The target was molybdenum cofactor biosynthesis protein MoaE from a Candidatus Bathyarchaeota archaeon.

Target sequence: MKIKARVLDSFLVSKKGVTLKTLITFIKKCGETGEDGAIGIFLGIVRGKTHQKEKVKHLEFDAYREKAEEAFKKIAEEAKKLYGVNNILIHHVTGKVRVGERIMIVAVSGKSRKNVFPALEDIVEKVKKEALIWKKETLEDGKSYWIEYKG

Starting binder sequence: MSEEVKIRLRLGDREVVLKIESREEARSLLRMLKRMGGEDKETLFAAFYILVKSYGSKEEFERFKKNAEKLKDDAVKALKELIKELEKALK

Modelled complex:
């Protein structure tokens, strides 16, 4: 039973496809054990407009990598204990990402949807709240703003 | 045309210069930093680390990165100084 929590540069996520490749490997391994009956996946992607309908050019995410990865690992460990899930994958991007590119993935495996869905929701919310990830939004007019990620 | 905001900070026995590309960006940063007033030392340190990475020179960031754990208390102090200096620069 396994936790993988990484903060990855946008080159690895967007150009090299590391997050999607890791997800495929995660799915295969969960299927091989016979212990999992469900996998839940959340994939965060860059939207083209802000909540105020302004057009987004790109986002930039940043974190102190080691601190953020420690926080993600603690979130995952707590979720395994609380919800009885088996495997957890957390990736979050750092660097510049454009509209439609991937920001984060959370994948959770467990014996049934009754374990997996609550765990997935809780992890996603905690990653957005408790981990120090800074988000800078650059609009089509070239203006940039630091935005609270918790939204 | 946005006006650059330059802030000098004491970090231990050295000075770090942060260059923020526009006043608008600096105001958004100030607003965010003010909301962090109740955060613990580790969170404030991580915030300052991100800021040196974002706005310091490459040489300044690499030096800070190499010595980060030893400079933790100094970084928290520098973050608090940054808030004050941003308030001055943006008034």
């Amino acid at each position: 039973m396994k936790i993988k929590a990484r903060v990855l540069d946008s080159f690895l996520v967007s150009k090299k496809g590391v997050t999607l490749k890791t997800l495929i490997t995660f799915i295969k391994k969960c299927g091989e054990t016979g212990e999992d009956g469900a996998i839940g996946i959340f994939l965060g992607i860059v939207r083209g407009k802000t909540h105020q309908k302004e057009k987004v050019k790109h986002l930039e995410f940043d974190a102190y990598r080691e601190k953020a990865e420690e926080a993600f690992k603690k979130i995952a460990e707590e979720a395994k204990k609380l919800y009885g899930v088996n495997n957890i994958l957390i990736h979050h991007v750092t660097g510049k990402v454009r509209v439609g590119e991937r920001i984060m993935i959370v994948a959770v495996s467990g014996k049934s949807r009754k374990n997996v869905f609550p765990a997935l929701e809780d992890i996603v919310e905690k990653v957005k709240k408790e981990a120090l990830i800074w988000k800078k939004e650059t609009l089509e007019d070239g203006k940039s703003y630091w935005i609270e990620y918790k939204g | 045309m946005s006006e650059e905001v330059k802030i000098r900070l004491r970090l231990g026995d050295r000075e770090v210069v942060l260059k923020i590309e526009s006043r608008e960006e600096a105001r958004s940063l100030l607003r965010m930093l003010k909301r962090m007033g109740g955060e613990d030392k580790e969170t404030l340190f991580a915030a300052f680390y991100i800021l040196v990475k974002s706005y310091g020179s490459k040489e300044e960031f690499e030096r800070f990165k190499k010595n980060a754990e030893k400079l933790k208390d100094d970084a928290v102090k520098a973050l608090k100084e940054l808030i004050k200096e941003l308030e001055k620069a943006l008034k």

All structures here were predicted, and every outcome was computed from their interfaces rather than measured.

The first candidate carried E24I, in helix 1 of the binder, where the glutamate only grazed the target's Y145. In the prediction it came out level with its parent, the starting design. The isoleucine lay against the target's K143 instead, to no apparent benefit, and the mutation was not kept.

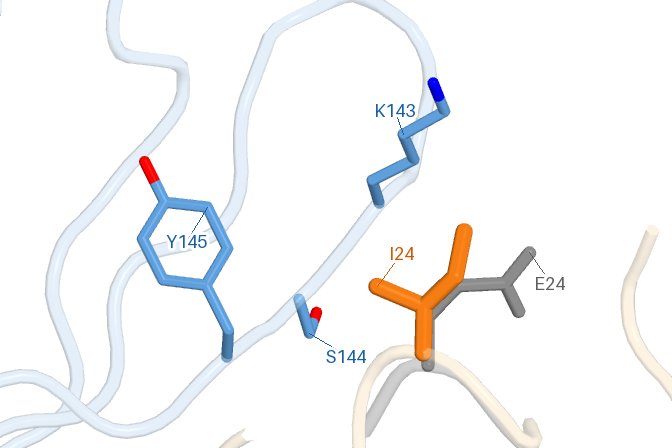
E24I with the target's K143, S144 and Y145 in blue, the old side chain in gray and the new one in orange. These views use one predicted model apiece and draw its polar contacts as dashes; the text follows the consensus of the predictions, so the two can differ.

E24A shortened the same glutamate beside the target's Y145. Again the prediction hardly moved, and the parent stayed. Alanine rested on Y145, but with acidic, branched and small side chains all faring alike, this position seemed to contribute little.

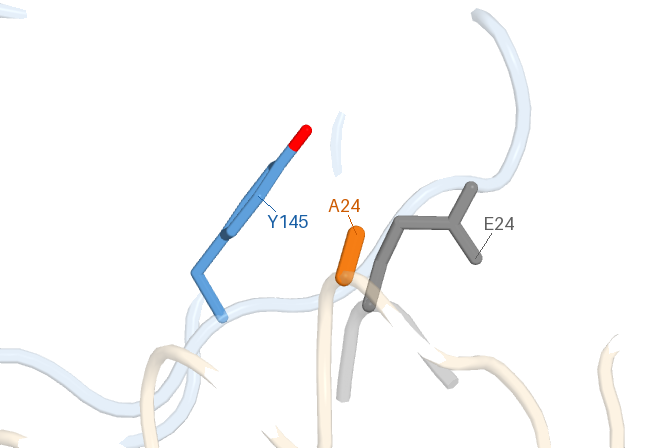
E24A beside the target's Y145.

In binder helix 2, Y49F removed the hydroxyl from a tyrosine that leaned on the target's Y64. The predicted result was a tie, so Y49 remained. Phenylalanine held the same contact, suggesting that the hydroxyl was dispensable.

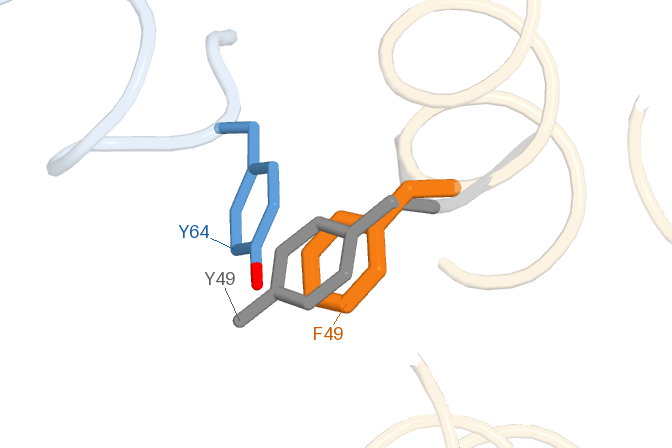
Y49F with the target's Y64.

R35K changed a helix 1 arginine that lay along the target's E148 and formed a salt bridge with it. This brought neither a predicted gain nor a loss, and was set aside. Lysine, also long and positive, preserved both interactions.

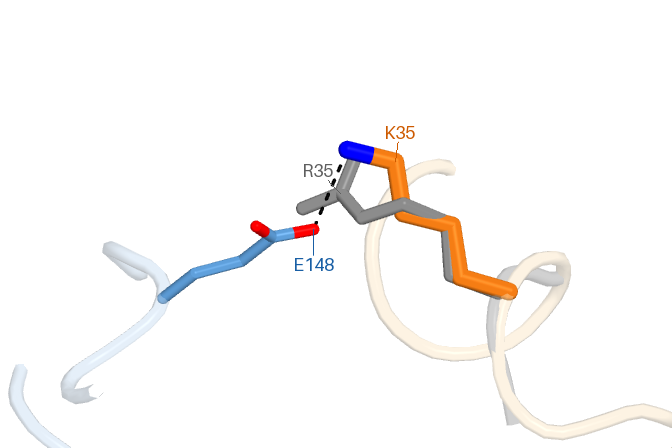
R35K with the target's E148.

R35L took the charge out of that pairing with the target's E148 altogether. The candidate still matched the parent in the prediction, and R35 was retained. Leucine scarcely reached E148, so the salt bridge was probably worth little, as is common where water competes for charged groups.

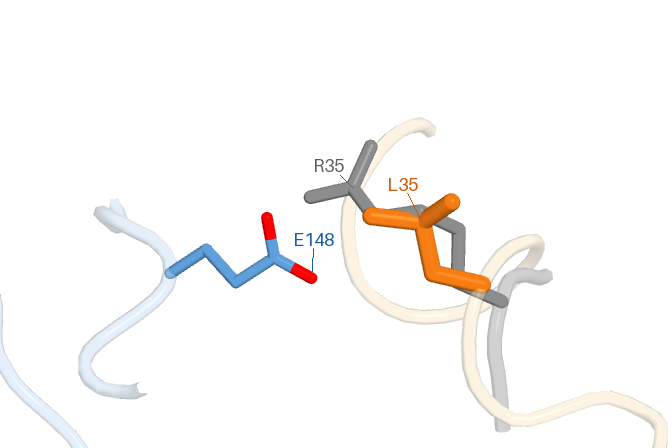
R35L near the target's E148.

L29K put a charge in place of a helix 1 leucine nestled against the target's W134 and W146. The predicted loss was large, and the mutation was discarded. No reliable binding arrangement emerged, leaving no contacts to interpret. Plausibly, stripping water from a lysine to bury it against the tryptophans cost too much.

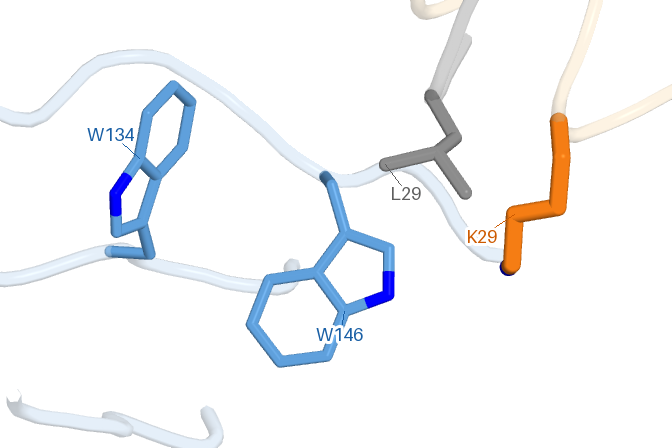
L29K with the target's W134 and W146.

A47R replaced a helix 2 alanine touching the target's W134 with a long, basic side chain. The prediction put it on a par with the parent, which stood. Arginine also contacted W134, perhaps laying its flexible stem against the ring while its charge stayed in water.

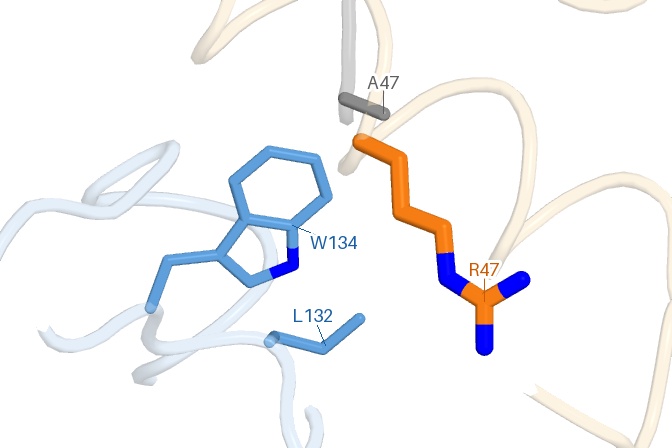
A47R with the target's L132 and W134.

Further along helix 2, S54Q lengthened a serine that only brushed the target's D62 and W146. This candidate came out far ahead in the prediction and became the parent. Glutamine hydrogen-bonded to the target's E60 and D62 and rested against W146, probably because it had the reach to bring its amide to both acids. Elsewhere, binder S28 gained packing with W146 while Y55 lost it, and M32 and M36 met the target's Y149.

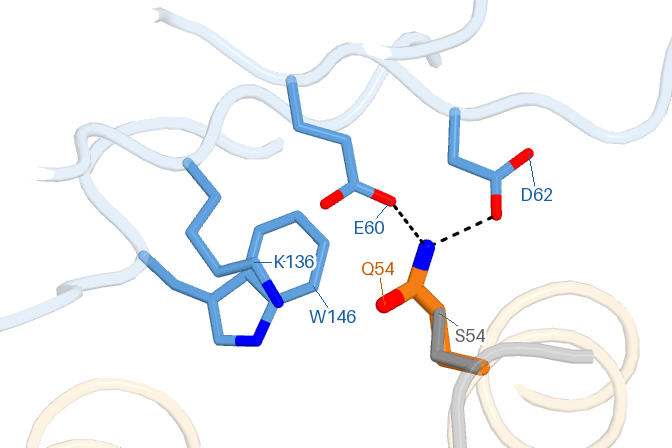
S54Q among the target's E60, D62, K136 and W146.

E39D shortened a glutamate in the binder loop between helices 1 and 2. It had lain against the target's Y149, hydrogen-bonded to it and formed a salt bridge with K150. No predicted change followed, and E39 was kept. Aspartate made no lasting contact with the target, so those interactions were either minor or offset by packing shifts elsewhere.

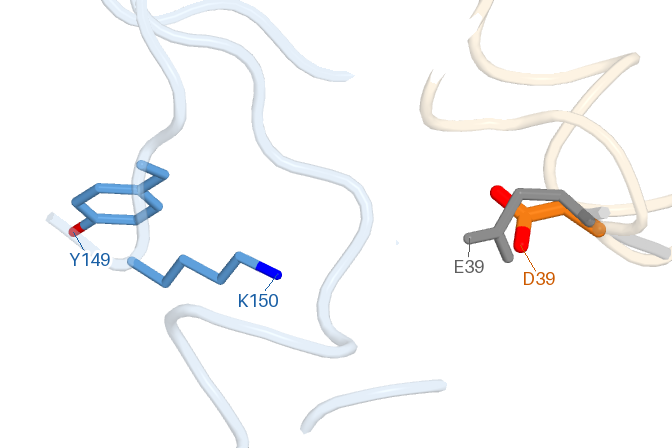
E39D near the target's Y149 and K150.

A47S added a hydroxyl to the binder alanine beside the target's W134. A clear predicted gain made this the new parent, now carrying S54Q and A47S. Serine touched W134 just as alanine had, while binder M32 and M36 lost their contacts with Y149 and E39 lost its salt bridge to K150. These contacts did not explain the gain.

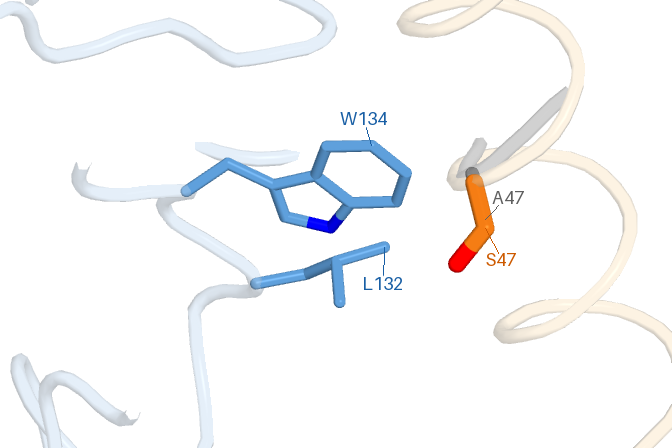
A47S with the target's L132 and W134.

Q54N trimmed a methylene from the binder glutamine that hydrogen-bonded to the target's E60 and D62 and leaned on W146. The candidate fell behind in the prediction and was dropped. Asparagine kept the D62 bond and the W146 contact but lost E60, suggesting that the same amide on a shorter stem could not span both acids.

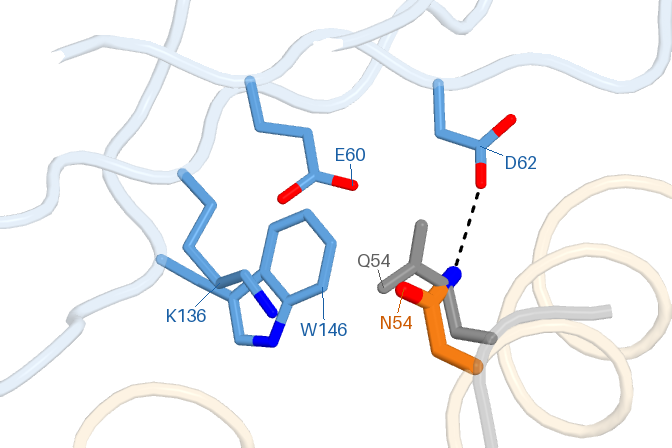
Q54N among the target's E60, D62, K136 and W146.

S47W exchanged the binder serine next to the target's W134 for a tryptophan. It came out far behind in the prediction, so S47 stayed. The new ring touched both W134 and W146, but binder L29, M32 and L33 all lost contact with W134. Since arginine had been tolerated here, the likely problem was rigid bulk that displaced helix 1 from the target's ring.

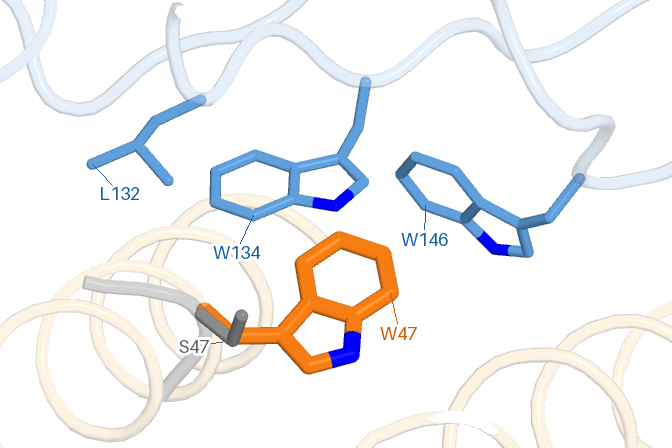
S47W with the target's L132, W134 and W146.

L33N placed a polar amide where a helix 1 leucine had pressed on the target's W134. The result was a plain predicted loss, and the parent was unchanged. Asparagine barely met the ring, and binder S47 lost its contact there too. A shorter, polar side chain was probably a poor cover for this aromatic surface.

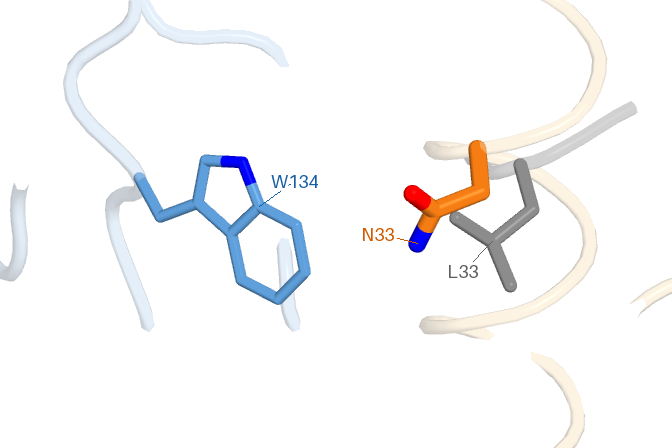
L33N beside the target's W134.

E42Y replaced a helix 2 glutamate that formed a salt bridge with the target's K67. Candidate and parent came out even in the prediction, and the mutation was not adopted. Tyrosine lay against Y64 and K67, and binder T43 gained a hydrogen bond to K67, while binder E69 lost its own salt bridge to that lysine. Packing and hydrogen bonding seemed to substitute for charge pairing without improving on it.

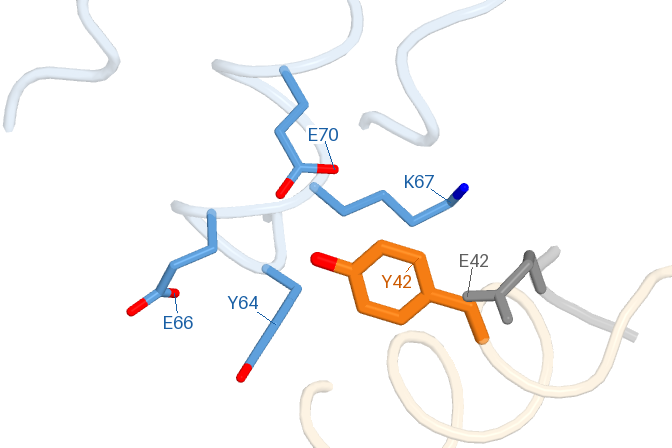
E42Y with the target's Y64, E66, K67 and E70.

Q54T swapped the binder glutamine spanning the target's E60 and D62, alongside W146, for a short, branched residue. A large predicted loss left Q54 in place. Threonine made only glancing contact with D62 and W146, much like the original serine. Taken with asparagine, this suggested that the position rewarded a hydrogen-bond donor with enough reach.

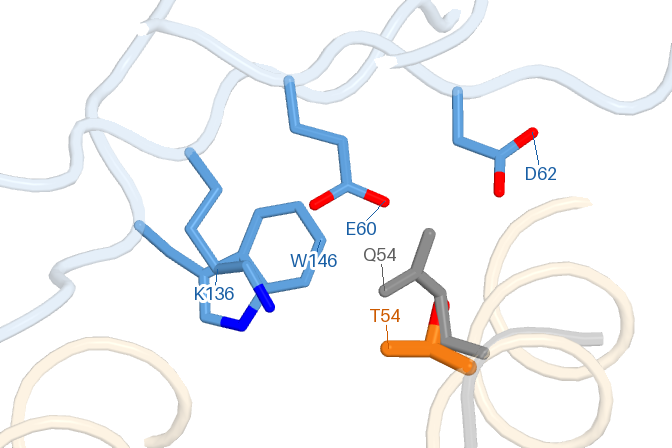
Q54T among the target's E60, D62, K136 and W146.

L29A cut back the binder leucine lying against the target's W134 and W146. The prediction was essentially unchanged, and the parent was retained. Alanine hardly touched either ring, so the leucine's packing appeared less important than keeping an unsuitable side chain, such as lysine, out of this spot.

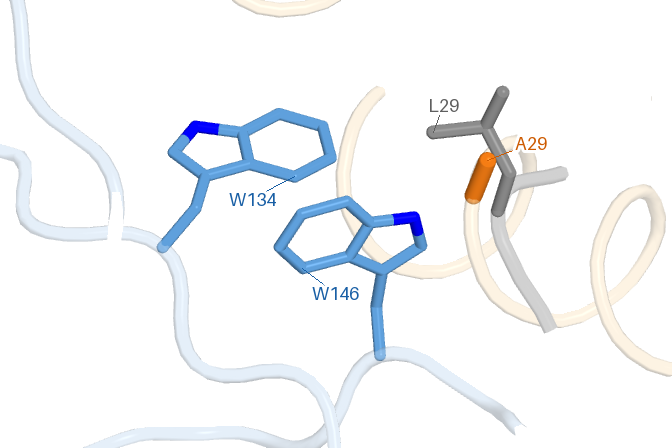
L29A with the target's W134 and W146.

L29W enlarged that same leucine beside the target's W134 and W146. In the prediction this candidate trailed by a wide margin, and it was rejected. Tryptophan touched both rings, but binder L33 and L51 lost their contacts with W134, which pointed to crowding. The position evidently tolerated a smaller nonpolar residue more readily than a bulky or charged one.

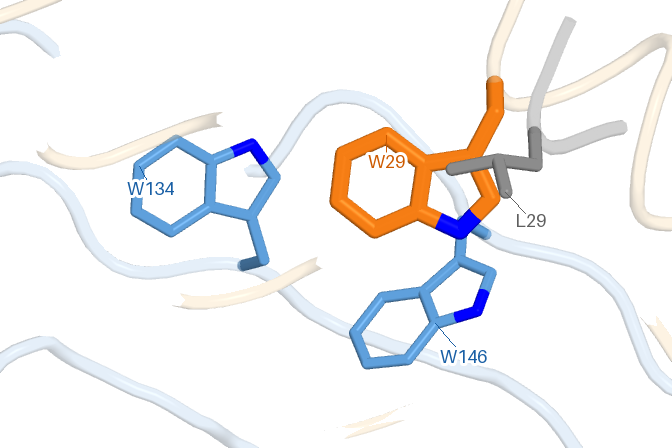
L29W with the target's W134 and W146.

A46I enlarged a helix 2 alanine that, in the parent, touched the target's Y64. It came out clearly ahead in the prediction and was kept. Isoleucine contacted Y64, K67 and L132, probably filling spare room between the aromatic ring, the lysine's hydrocarbon stem and the leucine. Binder M32 also met E148 and Y149, and R35 hydrogen-bonded to the backbone of I147, although F45 lost contact with K67.

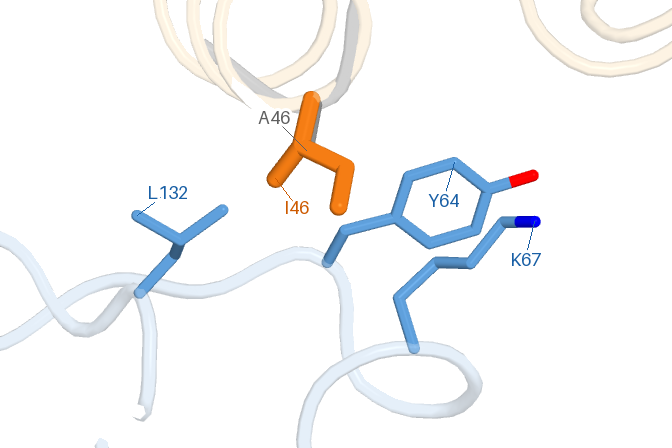
A46I with the target's Y64, K67 and L132.

The best design overall carried A46I, A47S and S54Q. It came out far ahead of the starting design in the prediction, with a confidently modelled interface.

Final binder sequence: MSEEVKIRLRLGDREVVLKIESREEARSLLRMLKRMGGEDKETLFISFYILVKQYGSKEEFERFKKNAEKLKDDAVKALKELIKELEKALK

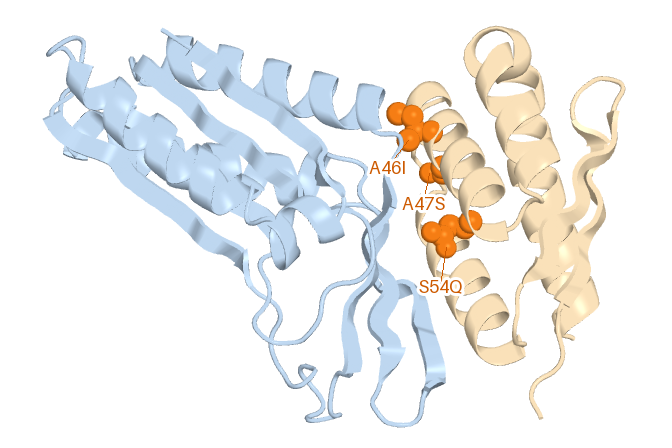
The final complex, with the target in pale blue, the binder in pale orange and the side chains changed from the start as orange spheres.

For this target, the predictions favored a close, uncrowded nonpolar fit around its W134 and W146. Binder L29, M32, L33, M36, I50 and L51 covered W134, though only positions 29 and 33 among these were varied. Leucine suited position 33 better than asparagine, while position 29 accepted leucine or alanine. At neighboring position 47, serine did best, with alanine and arginine tolerated. The choices to avoid were lysine at 29 and tryptophan at 29 or 47, where the added bulk appeared to push other binder residues off W134.

Beside this core, the predictions favored glutamine at binder position 54, long enough to hydrogen-bond to the target's E60 and D62, over asparagine, threonine or serine. They also favored the larger, hydrophobic isoleucine over alanine at 46, against the target's Y64, K67 and L132. The substitutions tried at binder positions 24, 35, 39, 42 and 49 made little predicted difference, even when they removed a salt bridge. Reaching the target's pair of acids and filling the space by Y64, while leaving its tryptophans uncrowded, appeared to matter more than those charge pairs.